User: What is the target, and where does the antibody sit on it?

Target: MLVAGDFADFVRVIRSRLPKTEIVFIGSSPAPVRWGQADKNRELNRLVREMALSMPRVTFVDAFDVPLGPDGQARPELFVEDRLHFSPEGYRLLADRVRPFLAD

Starting Fv: VH: EVKLDETGGGLVQPGRPMKLSCVASGFDFEFRLINWVRQSPEKGLEWVAQILPKLLSYETYYSDSVKGRFTISRDDSKSSVYLQMNNLRAEDMGIYYCTSGYKGFQYWGQGTLVTVSA VL: DVVMTQTPLSLPVSLGDQASISCRSSQSLLYSNGDSFLHWYLQKPGQSPKLLIYKASNRASGVPDRFSGSGSGTDFTLKISRVEAEDLGVYFCSQQLDYPYTFGGGTKLEIK

The predicted pose of the binder on its target:
Amino acid sequence: MLVAGDFADFVRVIRSRLPKTEIVFIGSSPAPVRWGQADKNRELNRLVREMALSMPRVTFVDAFDVPLGPDGQARPELFVEDRLHFSPEGYRLLADRVRPFLAD
Amino acid sequence: EVKLDETGGGLVQPGRPMKLSCVASGFDFEFRLINWVRQSPEKGLEWVAQILPKLLSYETYYSDSVKGRFTISRDDSKSSVYLQMNNLRAEDMGIYYCTSGYKGFQYWGQGTLVTVSA
Amino acid sequence: DVVMTQTPLSLPVSLGDQASISCRSSQSLLYSNGDSFLHWYLQKPGQSPKLLIYKASNRASGVPDRFSGSGSGTDFTLKISRVEAEDLGVYFCSQQLDYPYTFGGGTKLEIK
């Protein structure tokens, strides 16, 4: 798994040998401790999505809303005590979002 | 307005080096892959090299005809891409363009002429 | 390497004619998401190439609707419904699916 340096907190990169894609960018999600950066998360996701669209065999997975509840706010139970990193349940939801793009 | 401006071309003797530069403005340079493409009357348009953005570790790719002799690099702080050309040959002669964008070779500079002559 | 073959090499027209240019690739340019990574460019005399059509059928910004692209996989066509003087020049197709990226040899659109 390849994680981009300057965007490591917000964007993940998966390298794959699957026939449909070689690189998967996983878009950033707003965390409770960084909620004030939600607009920056959206702009970063847009830029990474546009980069991925310019390249064959590169896919962008929108994960922005994975930690959000019906009120549009981050669900605290999906994060560990630092309110930044996903809990095990948070990672399970993220994995569910990503899995279809990795299936063969 | 997107602009790409190539410089550094000129006359060079076979076997000698030359370095091309391309300065970009008007787009999100640090998220964009950049290519060098050259054009000659004999071979038409030929892709030469590509450098990926920082997010993809600045990975580089080359055509077989230049691999080992040419090096593409970039400096995101200057919105610039470079092509170091070593051991130039007559077959390297042509107009060199830098290109970028989201859609094929979307943006092109005006080109810089490289002439290889004894 | 993917070989790109354009026909015709020269296409003489009268202004107002329809023009049709063919591009064939030696390998499929179709990606699994349904996109074909085939692009069309126009190079006018004394200028750099400019993008006309990307991914086989999408017009680039500012390109008149008299330009249309079609095809998928290995066979592609660029059509100009009513040729104007500003359309004269050399048309290139290119593939950007697999390294090395390759171009067709060009089609010169010129006045009879």
């Amino acid at each position: 798994m390849l994680v981009a340096g300057d965007f490591a907190d917000f964007v993940r990169v998966i390298r794959s040998r699957l026939p449909k894609t070689e690189i998967v960018f996983i878009g950033s999600s707003p965390a409770p401790v960084r909620w004030g950066q939600a607009d920056k998360n959206r702009e970063l996701n847009r830029l990474v999505r546009e980069m991925a669209l310019s390249m064959p065999r590169v896919t962008f997975v929108d994960a922005f809303d994975v930690p959000l509840g019906p009120d549009g706010q981050a669900r605290p139970e999906l994060f560990v005590e630092d309110r930044l990193h996903f809990s095990p349940e948070g990672y399970r939801l993220l994995a569910d979002r990503v899995r279809p793009f990795l299936a063969d | 307005e997107v602009k790409l401006d190539e410089t550094g071309g000129g006359l060079v003797q076979p076997g000698r080096p030359m370095k091309l530069s391309c300065v970009a403005s008007g787009f999100d340079f640090e998220f964009r892959l950049i290519n060098w493409v050259r054009q000659s009357p004999e071979k038409g348009l030929e892709w030469v090299a590509q450098i990926l953005p920082k997010l993809l570790s600045y990975e580089t790719y080359y055509s077989d005809s230049v691999k080992g002799r040419f090096t593409i690099s970039r400096d995101d702080s200057k919105s610039s891409v470079y092509l170091q050309m070593n051991n130039l040959r007559a077959e390297d002669m042509g107009i060199y363009y830098c290109t970028s964008g989201y859609k094929g070779f979307q943006y092109w500079g005006q080109g810089t002429l490289v002439t290889v002559s004894a | 390497d993917v070989v790109m073959t354009q026909t015709p090499l020269s296409l003489p027209v009268s202004l107002g004619d329809q023009a049709s240019i063919s591009c064939r690739s030696s390998q499929s340019l179709l990606y699994s998401n349904g996109d074909s990574f085939l692009h069309w460019y126009l190079q006018k005399p004394g200028q750099s190439p400019k993008l006309l059509i990307y991914k086989a059928s999408n017009r680039a910004s500012g390109v008149p609707d008299r330009f249309s692209g079609s095809g998928s996989g290995t066979d592609f066509t660029l059509k100009i419904s009513r040729v104007e003087a500003e359309d004269l020049g050399v048309y290139f197709c290119s593939q950007q699916l697999d390294y090395p990226y390759t171009f067709g040899g060009g089609t010169k659109l010129e006045i009879k």

Reply: It is an SGNH hydrolase-type esterase domain-containing protein from Aquisphaera giovannonii. The site spans a helix, the following loop and neighbouring strands, with charged residues around a hydrophobic patch. All structures and outcomes here are computed, not measured. Numbering is sequential along each chain, and antibody residues are marked VH or VL.

User: What comes of VH leucine 52 to isoleucine with VH tyrosine 102 to leucine?

Reply: Predicted binding is about unchanged, so the start remains the baseline. In CDR-H2, VH Ile52 only grazes target Met55, which the leucine packed against, and VH Leu56 loses that contact. In CDR-H3, VH Leu102 rests on target Glu50 and Ser54 as the tyrosine did.

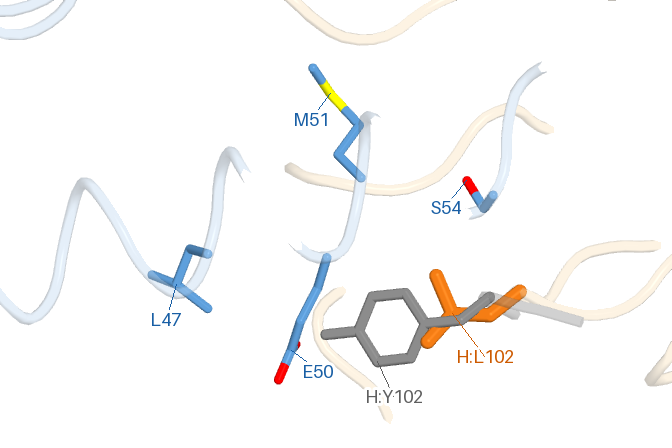
VH tyrosine 102 to leucine, with the old side chain gray, the new orange, and target residues including Glu50 and Ser54 blue. Throughout, dashed lines are the polar contacts of just the one model drawn; some don't hold up in repeat predictions, and the text doesn't count them.

User: And VH leucine 55 to isoleucine with VL phenylalanine 37 to leucine?

Reply: This variant underperforms in silico. In the baseline, VH Leu55 meets target Phe7, Phe25 and Met51, while VL Phe37 in CDR-L1 covers target Met55 and Pro56. The variant cannot be placed reliably, and either edit could be responsible.

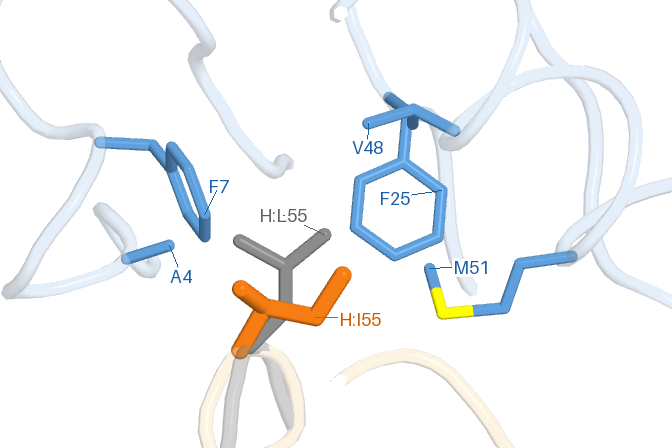
VH leucine 55 to isoleucine, overlaid on the baseline pose near target Phe7, Phe25 and Met51.

User: VH arginine 32 to methionine with VL serine 32 to glutamine?

Reply: The pair is predicted to weaken binding. VH Arg32 in CDR-H1 only brushes the target helix, and VL Ser32 in CDR-L1 has no stable partner. With the new pose uncertain, contacts do not explain the loss.

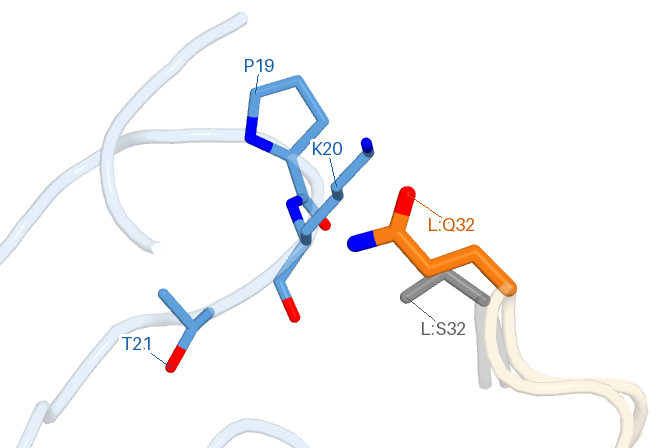
VL serine 32 to glutamine, overlaid on the baseline pose near target Pro19, Lys20 and Thr21.

User: What about VH tyrosine 102 to phenylalanine with VL tyrosine 31 to asparagine?

Reply: Predicted binding is reduced, and no dependable pose emerges. VL Tyr31 in CDR-L1 hydrogen-bonds to the target's Lys20 backbone and lies against its Arg57. Asparagine may be too short to do both, though this pair does not isolate it.

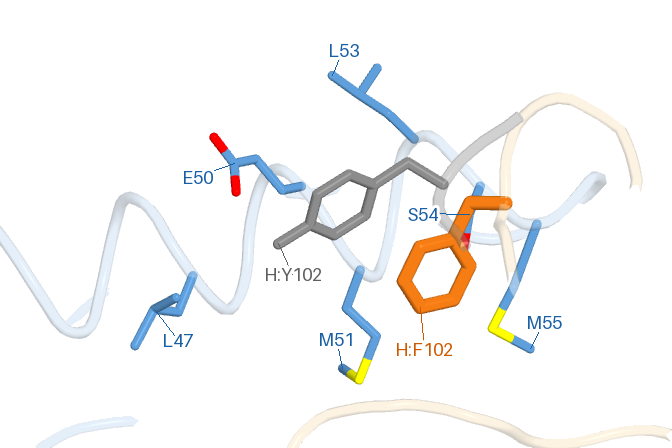
VH tyrosine 102 to phenylalanine, overlaid on the baseline pose near target Glu50 and Ser54.

User: VH tyrosine 102 to valine with VL serine 32 to proline?

Reply: It is inferior by the score, and its placement is unclear. Valine may fall short of target Glu50 and Ser54, or proline may distort CDR-L1.

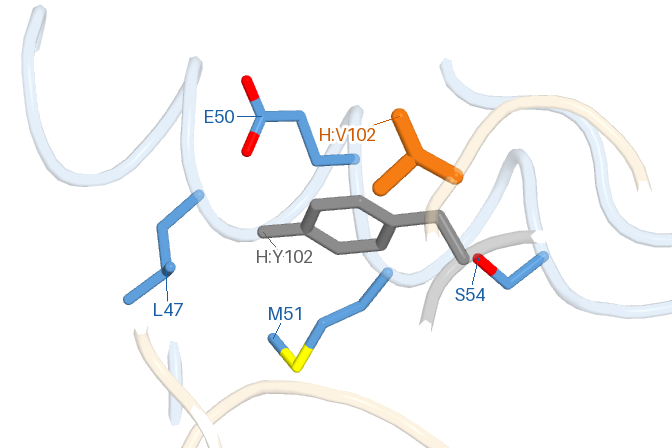
VH tyrosine 102 to valine, beside target Glu50 and Ser54.

User: And VH leucine 56 to histidine alone?

Reply: The edit is predicted to be damaging. The leucine lies against target Ile23, Phe25 and Met55, whereas the variant has no trustworthy pose. A polar ring probably suits this greasy patch poorly.

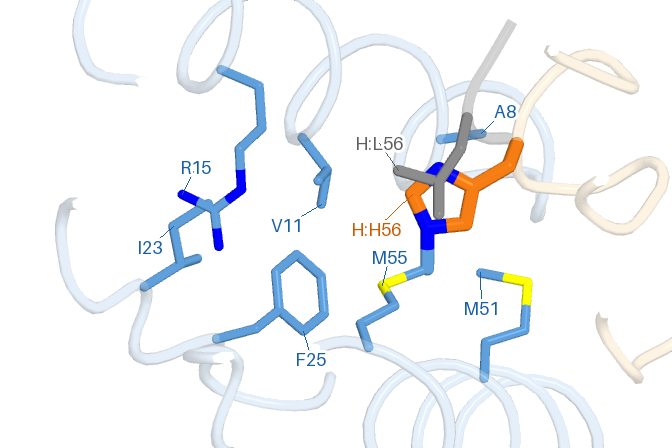
VH leucine 56 to histidine, near target Ile23, Phe25 and Met55.

User: VH leucine 55 to asparagine with VH tyrosine 102 to aspartate?

Reply: This underperforms in silico, with no settled pose. Plausibly, asparagine is too polar for target Phe7, Phe25 and Met51, or aspartate repels target Glu50.

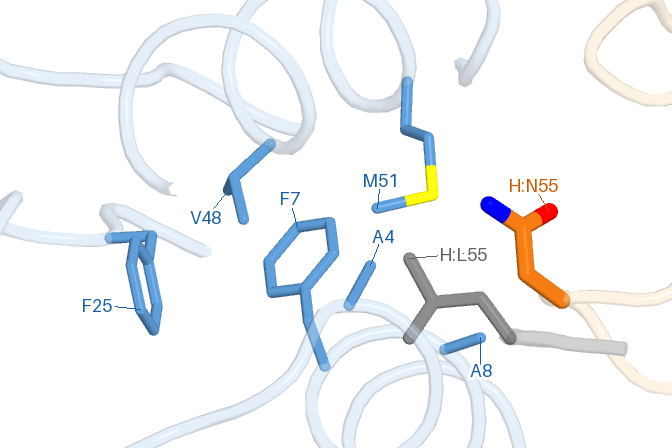
VH leucine 55 to asparagine, near target Phe7, Phe25 and Met51.

User: How about VH serine 57 to aspartate with VL serine 32 to lysine?

Reply: Predicted binding is improved, and both edits enter the baseline. Neither serine held a steady contact. Now VH Asp57 in CDR-H2 forms a salt bridge with target Arg15, and VL Lys32 forms one with target Glu22. Matching charges may help, but the credit cannot be divided.

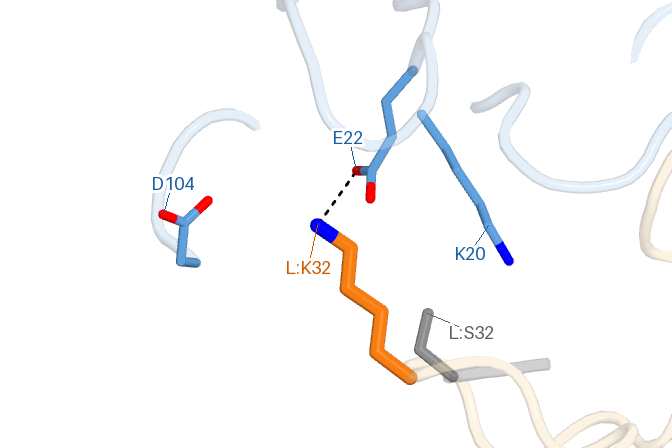
VL serine 32 to lysine, with target Lys20, Glu22 and Asp104.

User: VH glycine 101 to methionine?

Reply: It is predicted to be tolerated, but is not kept. Either residue at this CDR-H3 position merely skims target Ser54. Elsewhere, VL Lys32 gains a salt bridge to target Asp104, without evident benefit.

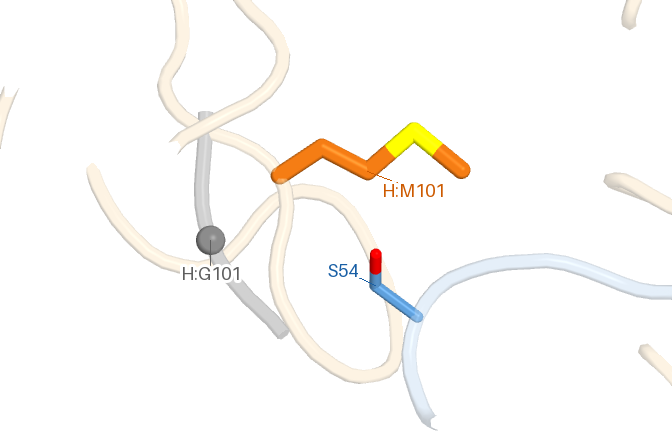
VH glycine 101 to methionine, beside target Ser54.

User: And VL aspartate 35 to valine with VL aspartate 98 to glutamate?

Reply: This variant outperforms in silico and becomes the baseline. VL position 35 in CDR-L1 has no lasting target contact before or after. In CDR-L3, VL Glu98 keeps the aspartate's salt bridges to target Lys20 and Arg57. VH Leu33 gains packing on target Ser54, but VH Asp28 and VH Arg32 approach like charges, target Glu43 and Arg46. The contacts give no clear explanation.

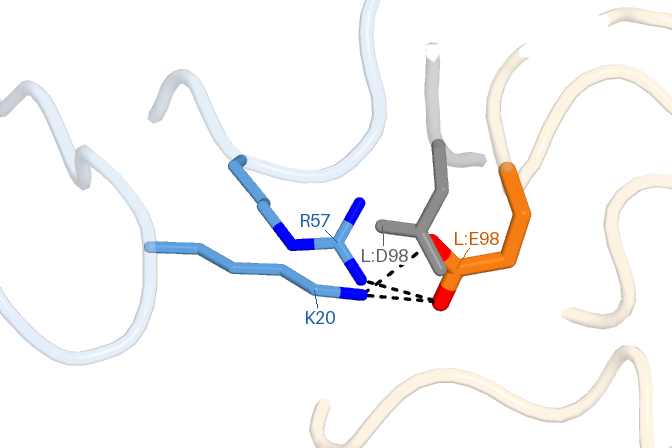
VL aspartate 98 to glutamate, with target Lys20 and Arg57.

User: What does VL phenylalanine 37 to tryptophan do?

Reply: It is predicted to strengthen binding and is carried forward. In the preceding baseline, phenylalanine touches only target Pro56, while tryptophan spans target Ser54, Met55 and Pro56. VH Tyr102 also gains a hydrogen bond to target Glu50. The larger ring seems to cover the end of the helix more fully.

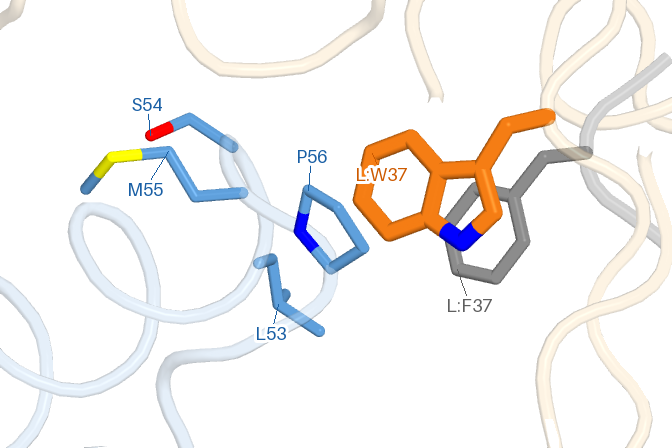
VL phenylalanine 37 to tryptophan, near target Ser54, Met55 and Pro56.

User: VH tyrosine 102 to phenylalanine with VL leucine 97 to phenylalanine?

Reply: Predicted binding is essentially unchanged, and the baseline stays. VH Phe102 keeps its packing but loses the hydrogen bond to target Glu50. In CDR-L3, VL Phe97 retains the leucine's contacts and adds packing on target Arg57. That hydrogen bond looks dispensable, which casts suspicion on VL Asn31 in the earlier pairing.

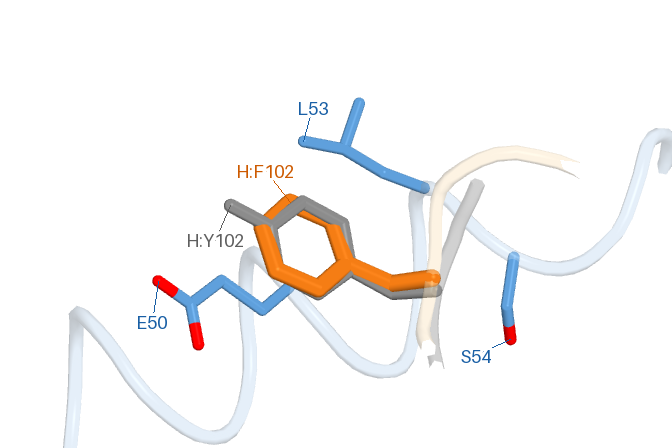
VH tyrosine 102 to phenylalanine, beside target Glu50, Leu53 and Ser54.

User: And VH leucine 56 to phenylalanine with VH tyrosine 102 to glutamate?

Reply: Together they are predicted to be damaging. VH Phe56 adds target Ile23 and Met55 to the leucine's contacts, but VH Glu102 puts a negative charge beside target Glu50, where tyrosine made a hydrogen bond. Repulsion is a plausible cause, though the bulkier VH Phe56 could contribute.

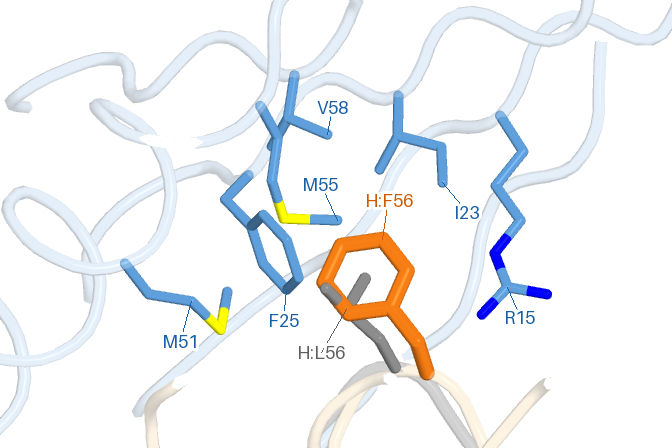
VH leucine 56 to phenylalanine, near target Ile23, Phe25, Met51 and Met55.

User: VL tryptophan 37 to tyrosine?

Reply: Tyrosine is inferior by the score. It holds target Pro56 but loses target Ser54 and Met55. Hydrogen bonds from VH Tyr102 to target Glu50 and from VL Lys55 to the target's Leu53 backbone also disappear. This suggests that tryptophan's breadth matters.

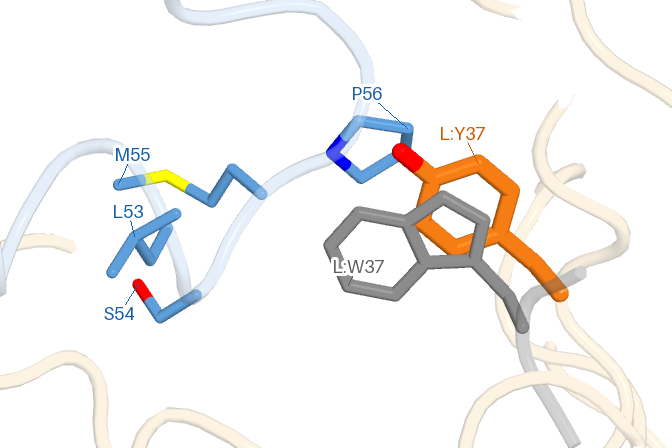
VL tryptophan 37 to tyrosine, near target Ser54, Met55 and Pro56.

User: What about VH phenylalanine 31 to tyrosine with VL lysine 32 to glutamate?

Reply: The pair is predicted to be tolerated, and is not adopted. Either ring in CDR-H1 lies on target Leu44 and Leu47. VL Glu32 gives up the lysine's salt bridges to target Glu22 and Asp104, and VL Glu98 loses its bridge to target Lys20, so these links may matter little.

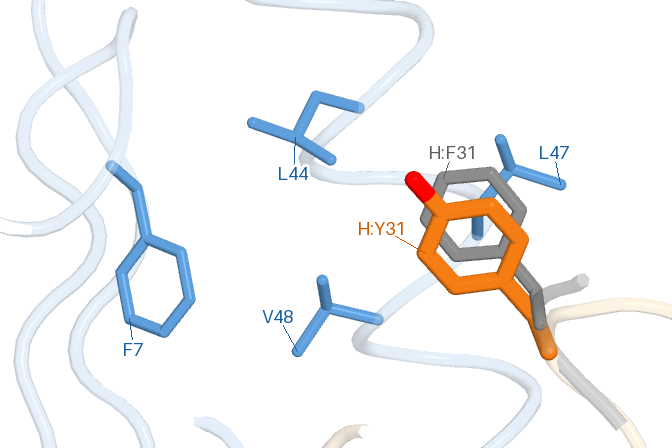
VH phenylalanine 31 to tyrosine, beside target Leu44 and Leu47.

User: VH phenylalanine 31 to leucine with VH leucine 56 to isoleucine?

Reply: Predicted binding is reduced. VH Leu31 trades target Leu44 for Phe7, and VH Ile56 shifts from target Phe25, Met51 and Val58 to Ile23 and Met55. VH Arg32 also loses a salt bridge to target Glu50. Both edits preserve hydrophobicity, so shape probably counts too.

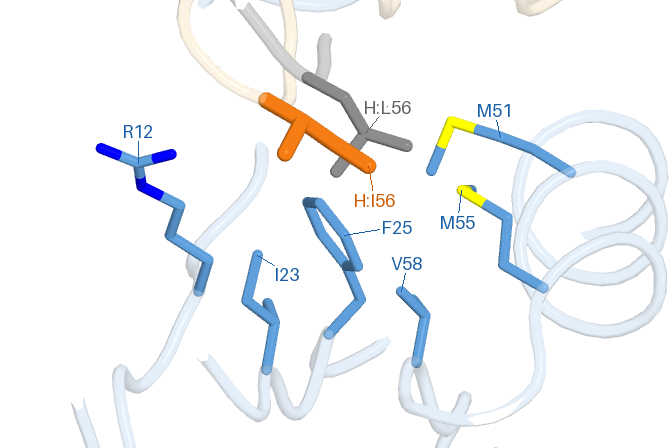
VH leucine 56 to isoleucine, near target Ile23, Phe25, Met51 and Met55.

User: Which design is best overall?

Reply: The one combining VH Asp57 with VL Lys32, Val35, Trp37 and Glu98. It is far superior to the start by the score, and its predicted interface is moderately confident.

Final Fv: VH: EVKLDETGGGLVQPGRPMKLSCVASGFDFEFRLINWVRQSPEKGLEWVAQILPKLLDYETYYSDSVKGRFTISRDDSKSSVYLQMNNLRAEDMGIYYCTSGYKGFQYWGQGTLVTVSA VL: DVVMTQTPLSLPVSLGDQASISCRSSQSLLYKNGVSWLHWYLQKPGQSPKLLIYKASNRASGVPDRFSGSGSGTDFTLKISRVEAEDLGVYFCSQQLEYPYTFGGGTKLEIK

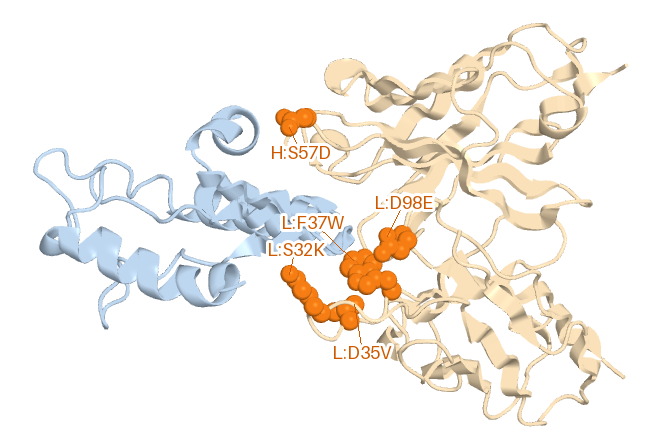
The final complex, with the target pale blue, the antibody pale orange and the changed side chains as orange spheres.

User: What does this target want from a binder?

Reply: The predictions favor well-fitted hydrophobic side chains: leucines at VH 55 and 56 against target Phe25 and Met51, an aromatic ring at VH 31 on target Leu44 and Leu47, and, most clearly, tryptophan at VL 37 across target Ser54 to Pro56. VL Tyr31 appears worth keeping, while VH 102 accepts tyrosine, phenylalanine or leucine. At the rim, an acid at VL 98 complements target Arg57, though no single salt bridge is shown to be essential.

They disfavor histidine at VH 56 and smaller rings at VL 37. On the weaker evidence of paired edits, they also discourage acids facing target Glu50, a polar residue at VH 55, and beta-branched side chains at VH 55, 56 or 102.